# A nanobody against profilin

The target was profilin from Pseudomonas veronii.

Target sequence: METWQDYVEHLTSFGKVTQAAIVGLDGTIWAQSPELNISSDEISQILAGFKDDSILLAAGIHINGVKYMYRRPYENQIQFKYQETGVHIAKTTTCIIIGTYIAGMEPIHTQVEISRTQELLLEAGY

Starting nanobody, numbered sequentially like the target: DVQLVESGGGLVQPGGSLRLSCAASGRTEGLLQTGWFRQAPGKAREFVVAIHWGGEIDDAVSLEGRFTISRDNAKNTVYLQINSLRPEDTAVYYCASKVLGRRPDGSIPLIKVYWGQGTLVTVSS

Predicted structure:
Amino acid sequence: METWQDYVEHLTSFGKVTQAAIVGLDGTIWAQSPELNISSDEISQILAGFKDDSILLAAGIHINGVKYMYRRPYENQIQFKYQETGVHIAKTTTCIIIGTYIAGMEPIHTQVEISRTQELLLEAGY
Amino acid sequence: DVQLVESGGGLVQPGGSLRLSCAASGRTEGLLQTGWFRQAPGKAREFVVAIHWGGEIDDAVSLEGRFTISRDNAKNTVYLQINSLRPEDTAVYYCASKVLGRRPDGSIPLIKVYWGQGTLVTVSS
């Protein structure tokens, strides 16, 4: 429990990710930032999108009532963007890593931080 | 564990410069990144700049390039050079390091953020 919260702190502490979560592939939240409000329905849509993103490509996703534009830069990574804000998500063999950014942040910095964490977990067998 | 000790704070005049140090000791093999933060009176702590083990630097966009981070690998020490100091730079400055722990017995990998106790910088107007 506290170890996954340490991963959330790692992601959010250095100005590249505003809010973060680690979510098991079954939809169980292993840890999350206190202010990240992501519903079980939104988690389900994200997980389904890794399998088949035809709906996301056509319609995007709504998070807290806001429609985000969808991108898939890599097989195991997806992005949602709205104006100057967005979400980068990477999938491992056991979980997804969710990180948000807001105006004033560079999306590529968020992407790199999430990707580094993805690789760390994959190399450890997660 | 890792211990971080900041030094180099003090009273300076506007327009002056300071160099802060963050010395790391203990189990430093897993150091991934060290960053500088500051907390002014009555405000939230804010990110200033960080350096990755490989030398890549990430700085806060709003600080106008006045803050320069560097490191001395042989001493496990990271420096923050602050130039053109302004009264609004008055704050307690903290360093923090991300450290990768050894993989335990097949369980979840460890990653920890360690914080120093801070060093006060006062810029008199």
């Amino acid at each position: 429990m506290e170890t996954w919260q340490d991963y959330v702190e790692h992601l959010t502490s250095f100005g590249k990710v505003t809010q973060a979560a680690i979510v098991g592939l079954d939809g169980t939240i292993w840890a999350q930032s206190p202010e990240l409000n992501i519903s079980s329905d939104e988690i389900s849509q994200i997980l389904a999108g890794f399998k088949d993103d035809s709906i996301l490509l056509a319609a995007g996703i709504h998070i807290n009532g806001v429609k985000y534009m969808y991108r898939r830069p890599y097989e195991n990574q997806i992005q949602f963007k709205y104006q100057e804000t967005g979400v980068h998500i990477a999938k491992t063999t056991t979980c997804i890593i969710i990180g948000t950014y807001i105006a004033g942040m560079e999306p590529i910095h968020t992407q790199v931080e999430i990707s580094r964490t993805q690789e760390l977990l994959l190399e450890a067998g997660y | 564990d890792v211990q971080l000790v900041e030094s180099g704070g003090g009273l300076v005049q506007p327009g002056g410069s300071l160099r802060l140090s963050c010395a790391a000791s203990g189990r430093t093999e897993g150091l991934l990144q060290t960053g500088w933060f500051r907390q002014a009176p009555g405000k939230a702590r804010e990110f200033v700049v960080a350096i990755h083990w490989g030398g890549e630097i990430d700085d806060a966009v709003s600080l106008e390039g006045r803050f320069t981070i560097s490191r001395d690998n042989a001493k496990n020490t990271v420096y923050l050079q602050i130039n053109s100091l302004r009264p609004e730079d008055t704050a307690v400055y903290y360093c923090a390091s991300k450290v990768l722990g050894r993989r335990p017995d097949g369980s979840i990998p460890l990653i920890k953020v360690y914080w120093g106790q801070g060093t006060l910088v006062t810029v008199s107007s």

All structures and binding effects here were computed, and only experiments could confirm them.

## CDR3 and the target's N-terminal helix

Our first trial was I111V, and predicted affinity fell sharply. The binder's I111, in CDR3, had rested against target Y7 and H10. Valine is a methylene shorter and perhaps fitted more loosely here, but the variant yielded no reliable complex to inspect.

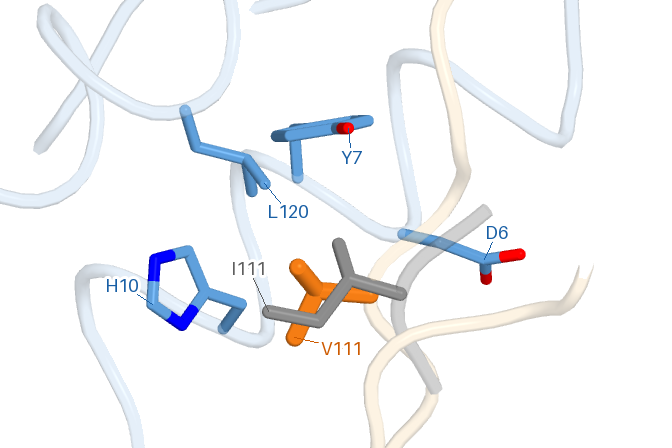
I111V laid onto the parent's pose near target D6, Y7, H10 and L120, with the old side chain gray, the new one orange and target residues blue. Each close-up shows one of several predicted models, with close polar atoms joined by dashes; the description keeps to bonds found in a majority of the models.

Introducing K98R/S107T/I111V, all in CDR3, also greatly lowered predicted affinity and left the binding mode uncertain. Binder K98 had hydrogen-bonded to target H10 and its backbone, packed against H10 and F14, and formed a salt bridge with E113. Binder S107 had only grazed target Y126. The valine was a suspect, having already hurt alone.

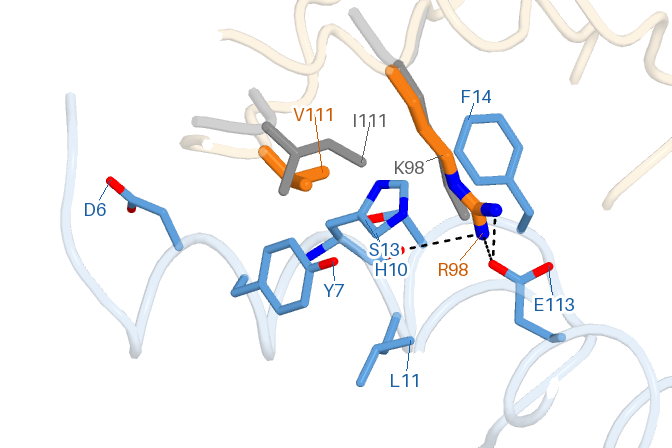
K98R and I111V near target Y7, H10, F14 and E113.

The binder bearing G101L outperformed the parent sequence in the prediction and became the new parent. Neither residue at this CDR3 position touched the target steadily, so contacts did not explain the gain. Leucine may have restricted a loop that glycine left flexible.

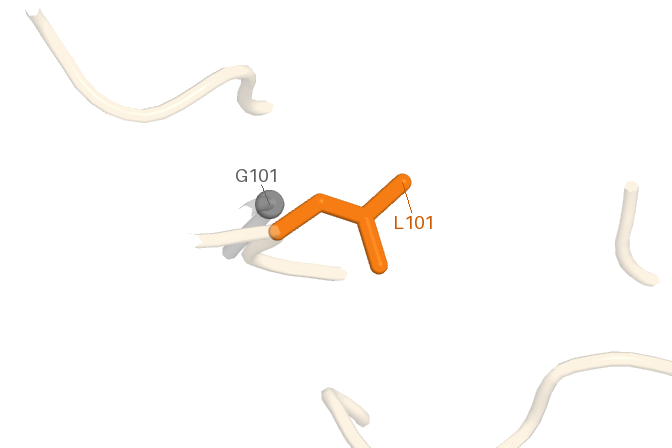
G101L, with no target residue close enough to be drawn.

With K98R alone, predicted affinity stayed about level, and the parent was kept. Arginine, also long and positive, reproduced lysine's interactions with target H10, F14 and E113. Elsewhere, binder V113 reached target H10, while binder A96 and P109 lost touch with target F14 and A124, respectively.

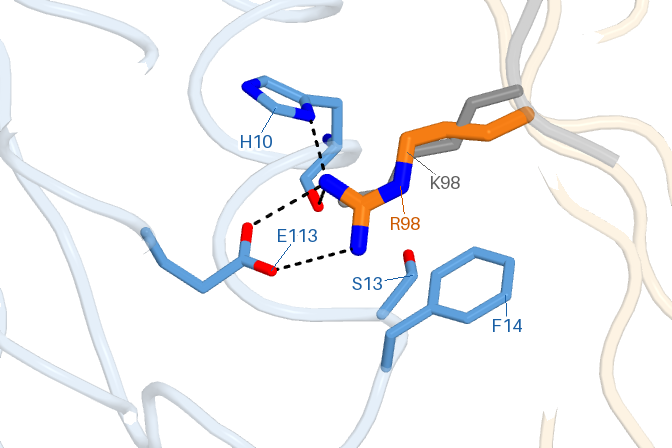
K98R beside target H10, S13, F14 and E113.

Introducing K98R/L110G/I111V cut predicted affinity steeply, and no convincing complex emerged. Binder L110, in CDR3, had only brushed target T3. Since arginine had been tolerated alone, suspicion fell on the valine and on the glycine, which could have loosened the loop.

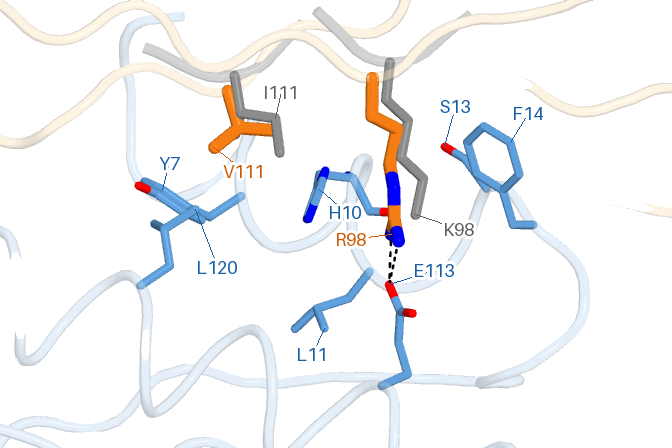
K98R and I111V near target Y7, H10, F14 and E113.

The binder bearing just I111V, now alongside L101, was predicted to fall far short of the parent. Again isoleucine's packing on target Y7 and H10 gave way to an uncertain pose, so L101 had not made the shorter side chain acceptable.

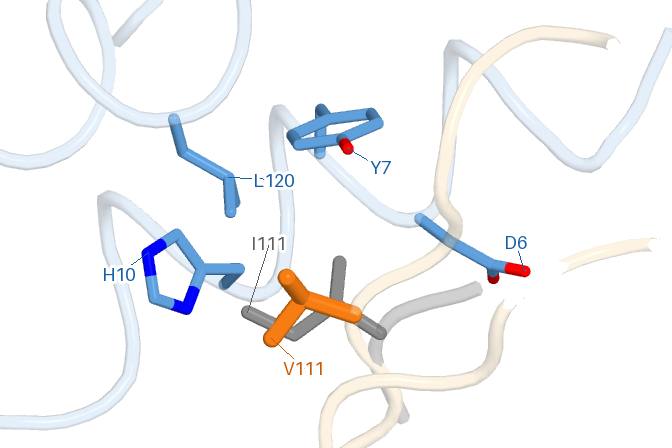
I111V near target D6, Y7, H10 and L120.

For E56D/P109L/I111P, predicted affinity dropped heavily, with no dependable pose. Binder E56, in CDR2, had formed a salt bridge with target R116, which a shorter aspartate might not reach. In CDR3, P109 had hydrogen-bonded through its backbone to target Y7 and packed on A124. Moving the proline could have reshaped the loop, though no change was isolated.

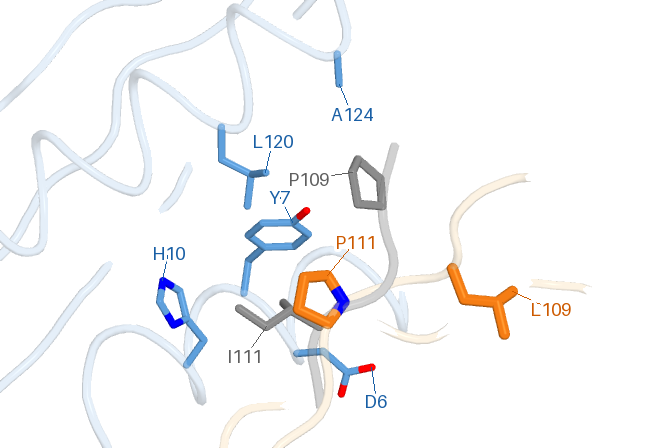
P109L and I111P laid onto the parent's pose near target Y7, H10, L120 and A124.

Introducing K98M greatly weakened predicted binding and left no credible complex. Methionine is long enough to pack, but it cannot offer target E113 a positive charge or donate side-chain hydrogen bonds to H10. Set beside the arginine result, this suggested that those polar interactions mattered.

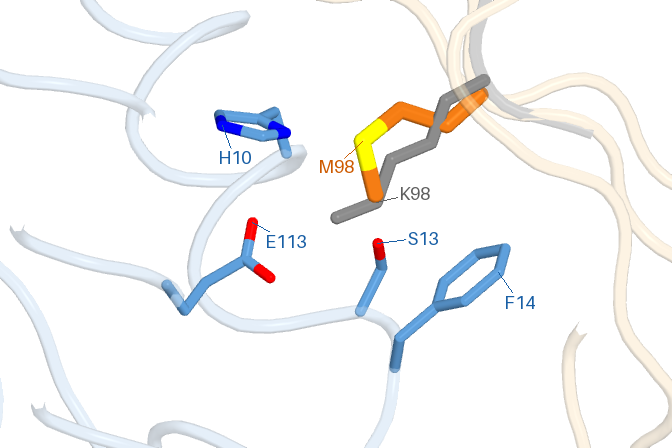
K98M laid onto the parent's pose beside target H10, S13, F14 and E113.

## The aromatic residues around the terminal helices

The binder bearing I108T badly underperformed the parent in the prediction, and could not be placed reliably. In CDR3, I108 had nestled among target W4, Y7, L121 and Y126. Threonine is smaller and carries a hydroxyl, probably a poor match for that largely hydrophobic patch.

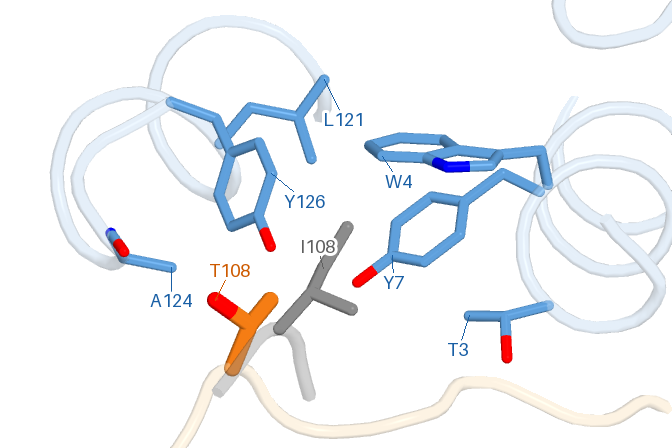
I108T laid onto the parent's pose among target W4, Y7, L121 and Y126.

With L32Y/K98R/I111V, predicted affinity rose, and this became the parent sequence. In CDR1, where L32 had made no lasting contact, Y32 hydrogen-bonded to target H10. Binder R98 gave up its hydrogen bond to that histidine's side chain but kept the backbone bond, the packing and the salt bridge to target E113. Binder V111 packed on target D6, Y7 and H10, and binder V113 also reached H10. The E56 bridge to target R116 and the P109 contact with target A124 disappeared.

So a valine that had been costly before now sat in an improved design. The tyrosine plausibly made the difference, but it was never tried alone.

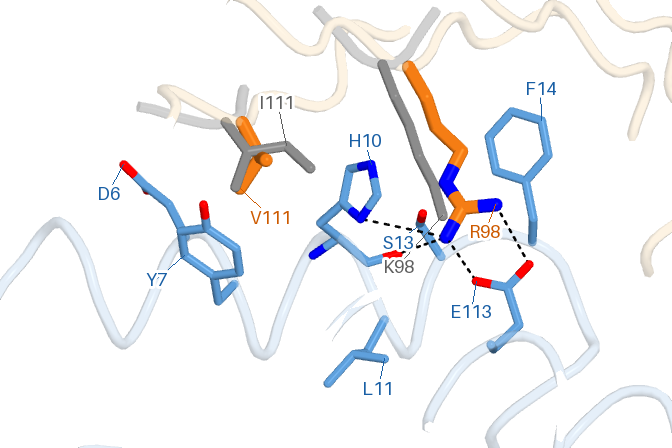
K98R and I111V near target D6, Y7, H10, F14 and E113.

Introducing P109Y lowered predicted affinity sharply. Proline's backbone hydrogen bond to target Y7 vanished, and tyrosine merely skimmed target E2. Binder I108 left target W4 and Y7 for L120, and binder V111 lost target D6. New contacts from binder V113 and W115 to target E9 apparently did not compensate. Proline had probably been holding its neighbours in position.

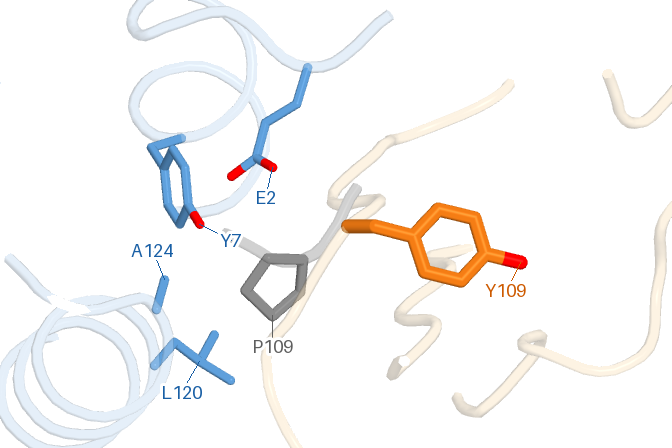
P109Y near target E2, Y7, L120 and A124.

The binder bearing H52Y/W53S/P109L was predicted to bind less well than the parent. In CDR2, position 52 only grazed target R116 before and after, and position 53 made no stable contact either way. Like tyrosine, L109 lost the bond to target Y7 and brushed E2. Again binder I108 lost target W4 and binder V111 lost target D6, while contacts with target E9 appeared. The resemblance pointed to the missing proline, without proving it responsible.

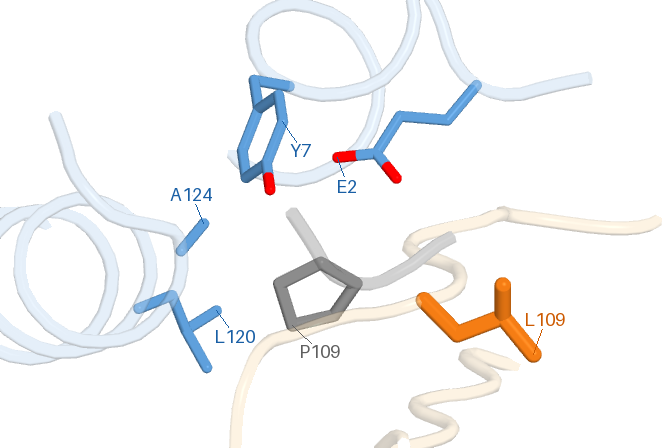
P109L near target E2, Y7, L120 and A124.

For S97T/R98I/I108V, all in CDR3, predicted affinity went far down and the pose became uncertain. Binder S97 had hardly met target F14. Isoleucine at 98 removed the charge facing target E113, while valine at 108 offered less bulk to target W4, Y7 and L121. Either could have been enough.

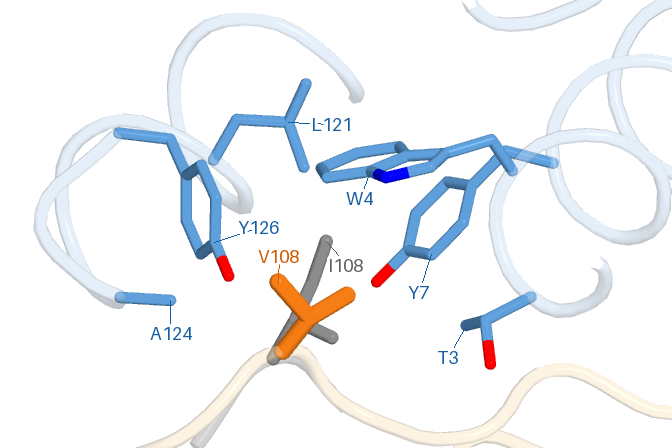
I108V among target W4, Y7, L121 and Y126.

Introducing E29F/H52Y/I108L also reduced predicted affinity greatly, leaving no trustworthy complex. Binder E29, in CDR1, had had no regular partner, and H52 was marginal. Leucine is as hydrophobic as isoleucine but branches differently, so the patch at target W4, Y7 and L121 might have been sensitive to shape. The accompanying changes kept that tentative.

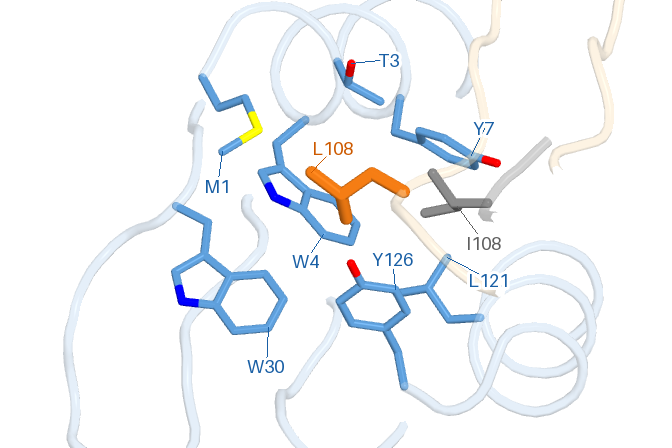
I108L laid onto the parent's pose among target W4, Y7, L121 and Y126.

## Target F14 and the C-terminal helix

The binder bearing the CDR3 changes A96V/S97D/L100G fell far behind the parent in predicted affinity, with its placement unresolved. Binder A96 had packed against target F14, with S97 at the fringe, and binder L100 had covered target L120. Crowding the phenylalanine, putting a charge nearby or uncovering the target's leucine could each have contributed.

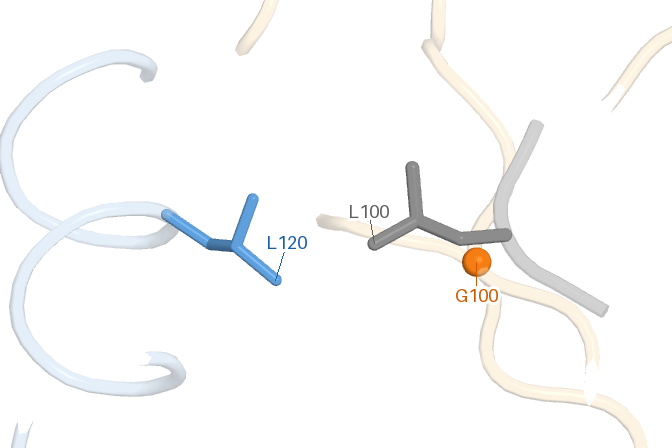
L100G laid onto the parent's pose beside target L120.

With E56D/P109L/V111P, predicted affinity dropped steeply. Position 56 had no consistent contact before or after. This time binder L109 preserved the backbone bond to target Y7, and L110 packed on that ring. Binder P111 kept target Y7 and H10 and traded D6 for L120. Yet binder I108 lost target W4 and Y7, suggesting that the backbone bond was insufficient once the neighbouring packing slipped.

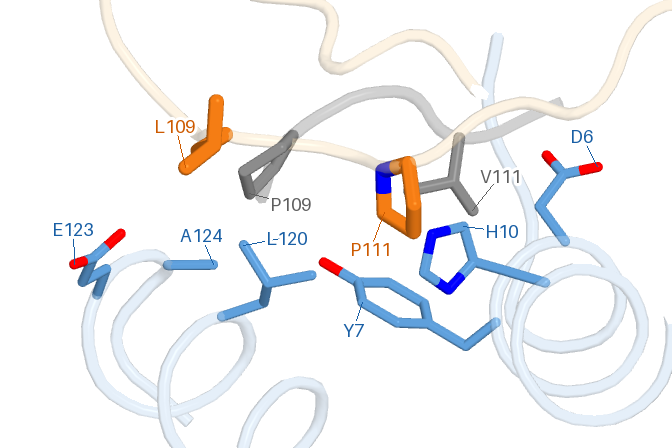
P109L and V111P near target D6, Y7, H10, L120 and A124.

## The whole interface

The best design overall carried L32Y/K98R/G101L/I111V. It had a confidently modelled interface and was predicted to bind far better than the starting nanobody.

Final sequence: DVQLVESGGGLVQPGGSLRLSCAASGRTEGLYQTGWFRQAPGKAREFVVAIHWGGEIDDAVSLEGRFTISRDNAKNTVYLQINSLRPEDTAVYYCASRVLLRRPDGSIPLVKVYWGQGTLVTVSS

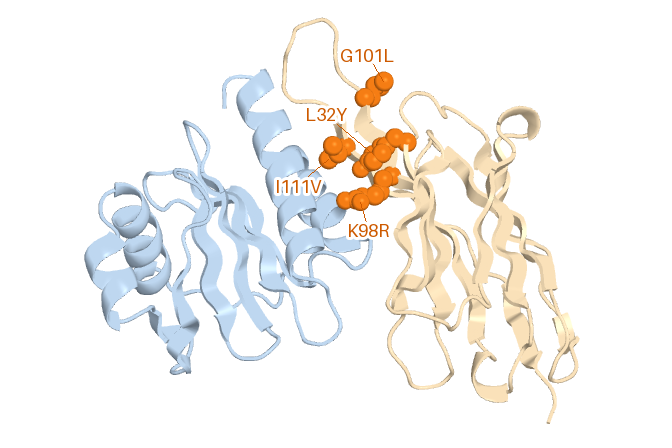
The final complex, with the target pale blue, the binder pale orange and side chains that differ from the start as orange spheres.

So what did this target want? The predictions favored a long, positive side chain at binder position 98, lysine or arginine, reaching target H10 and E113. They favored isoleucine at 108 against target W4, Y7 and L121, with proline at 109 apparently positioning it. Leucine was preferred to glycine at 101, despite making no steady contact. Position 111 suited a branched hydrophobic residue against target Y7 and H10, although valine did well only alongside R98 and Y32, the tyrosine hydrogen-bonding to H10.

Around that core, binder Q33, F37, F47, A50 and A96 enclosed target F14, and binder L100 covered target L120. Binder D58, R102 and K112 formed salt bridges with target K16, E123 and D6, respectively. None of these binder residues was tested individually.

The predictions argued against removing the charge at 98, putting a small polar residue at 108, replacing the proline at 109, or shortening 111 on its own. Even conservative changes in this loop had to be judged together with the rest of the sequence.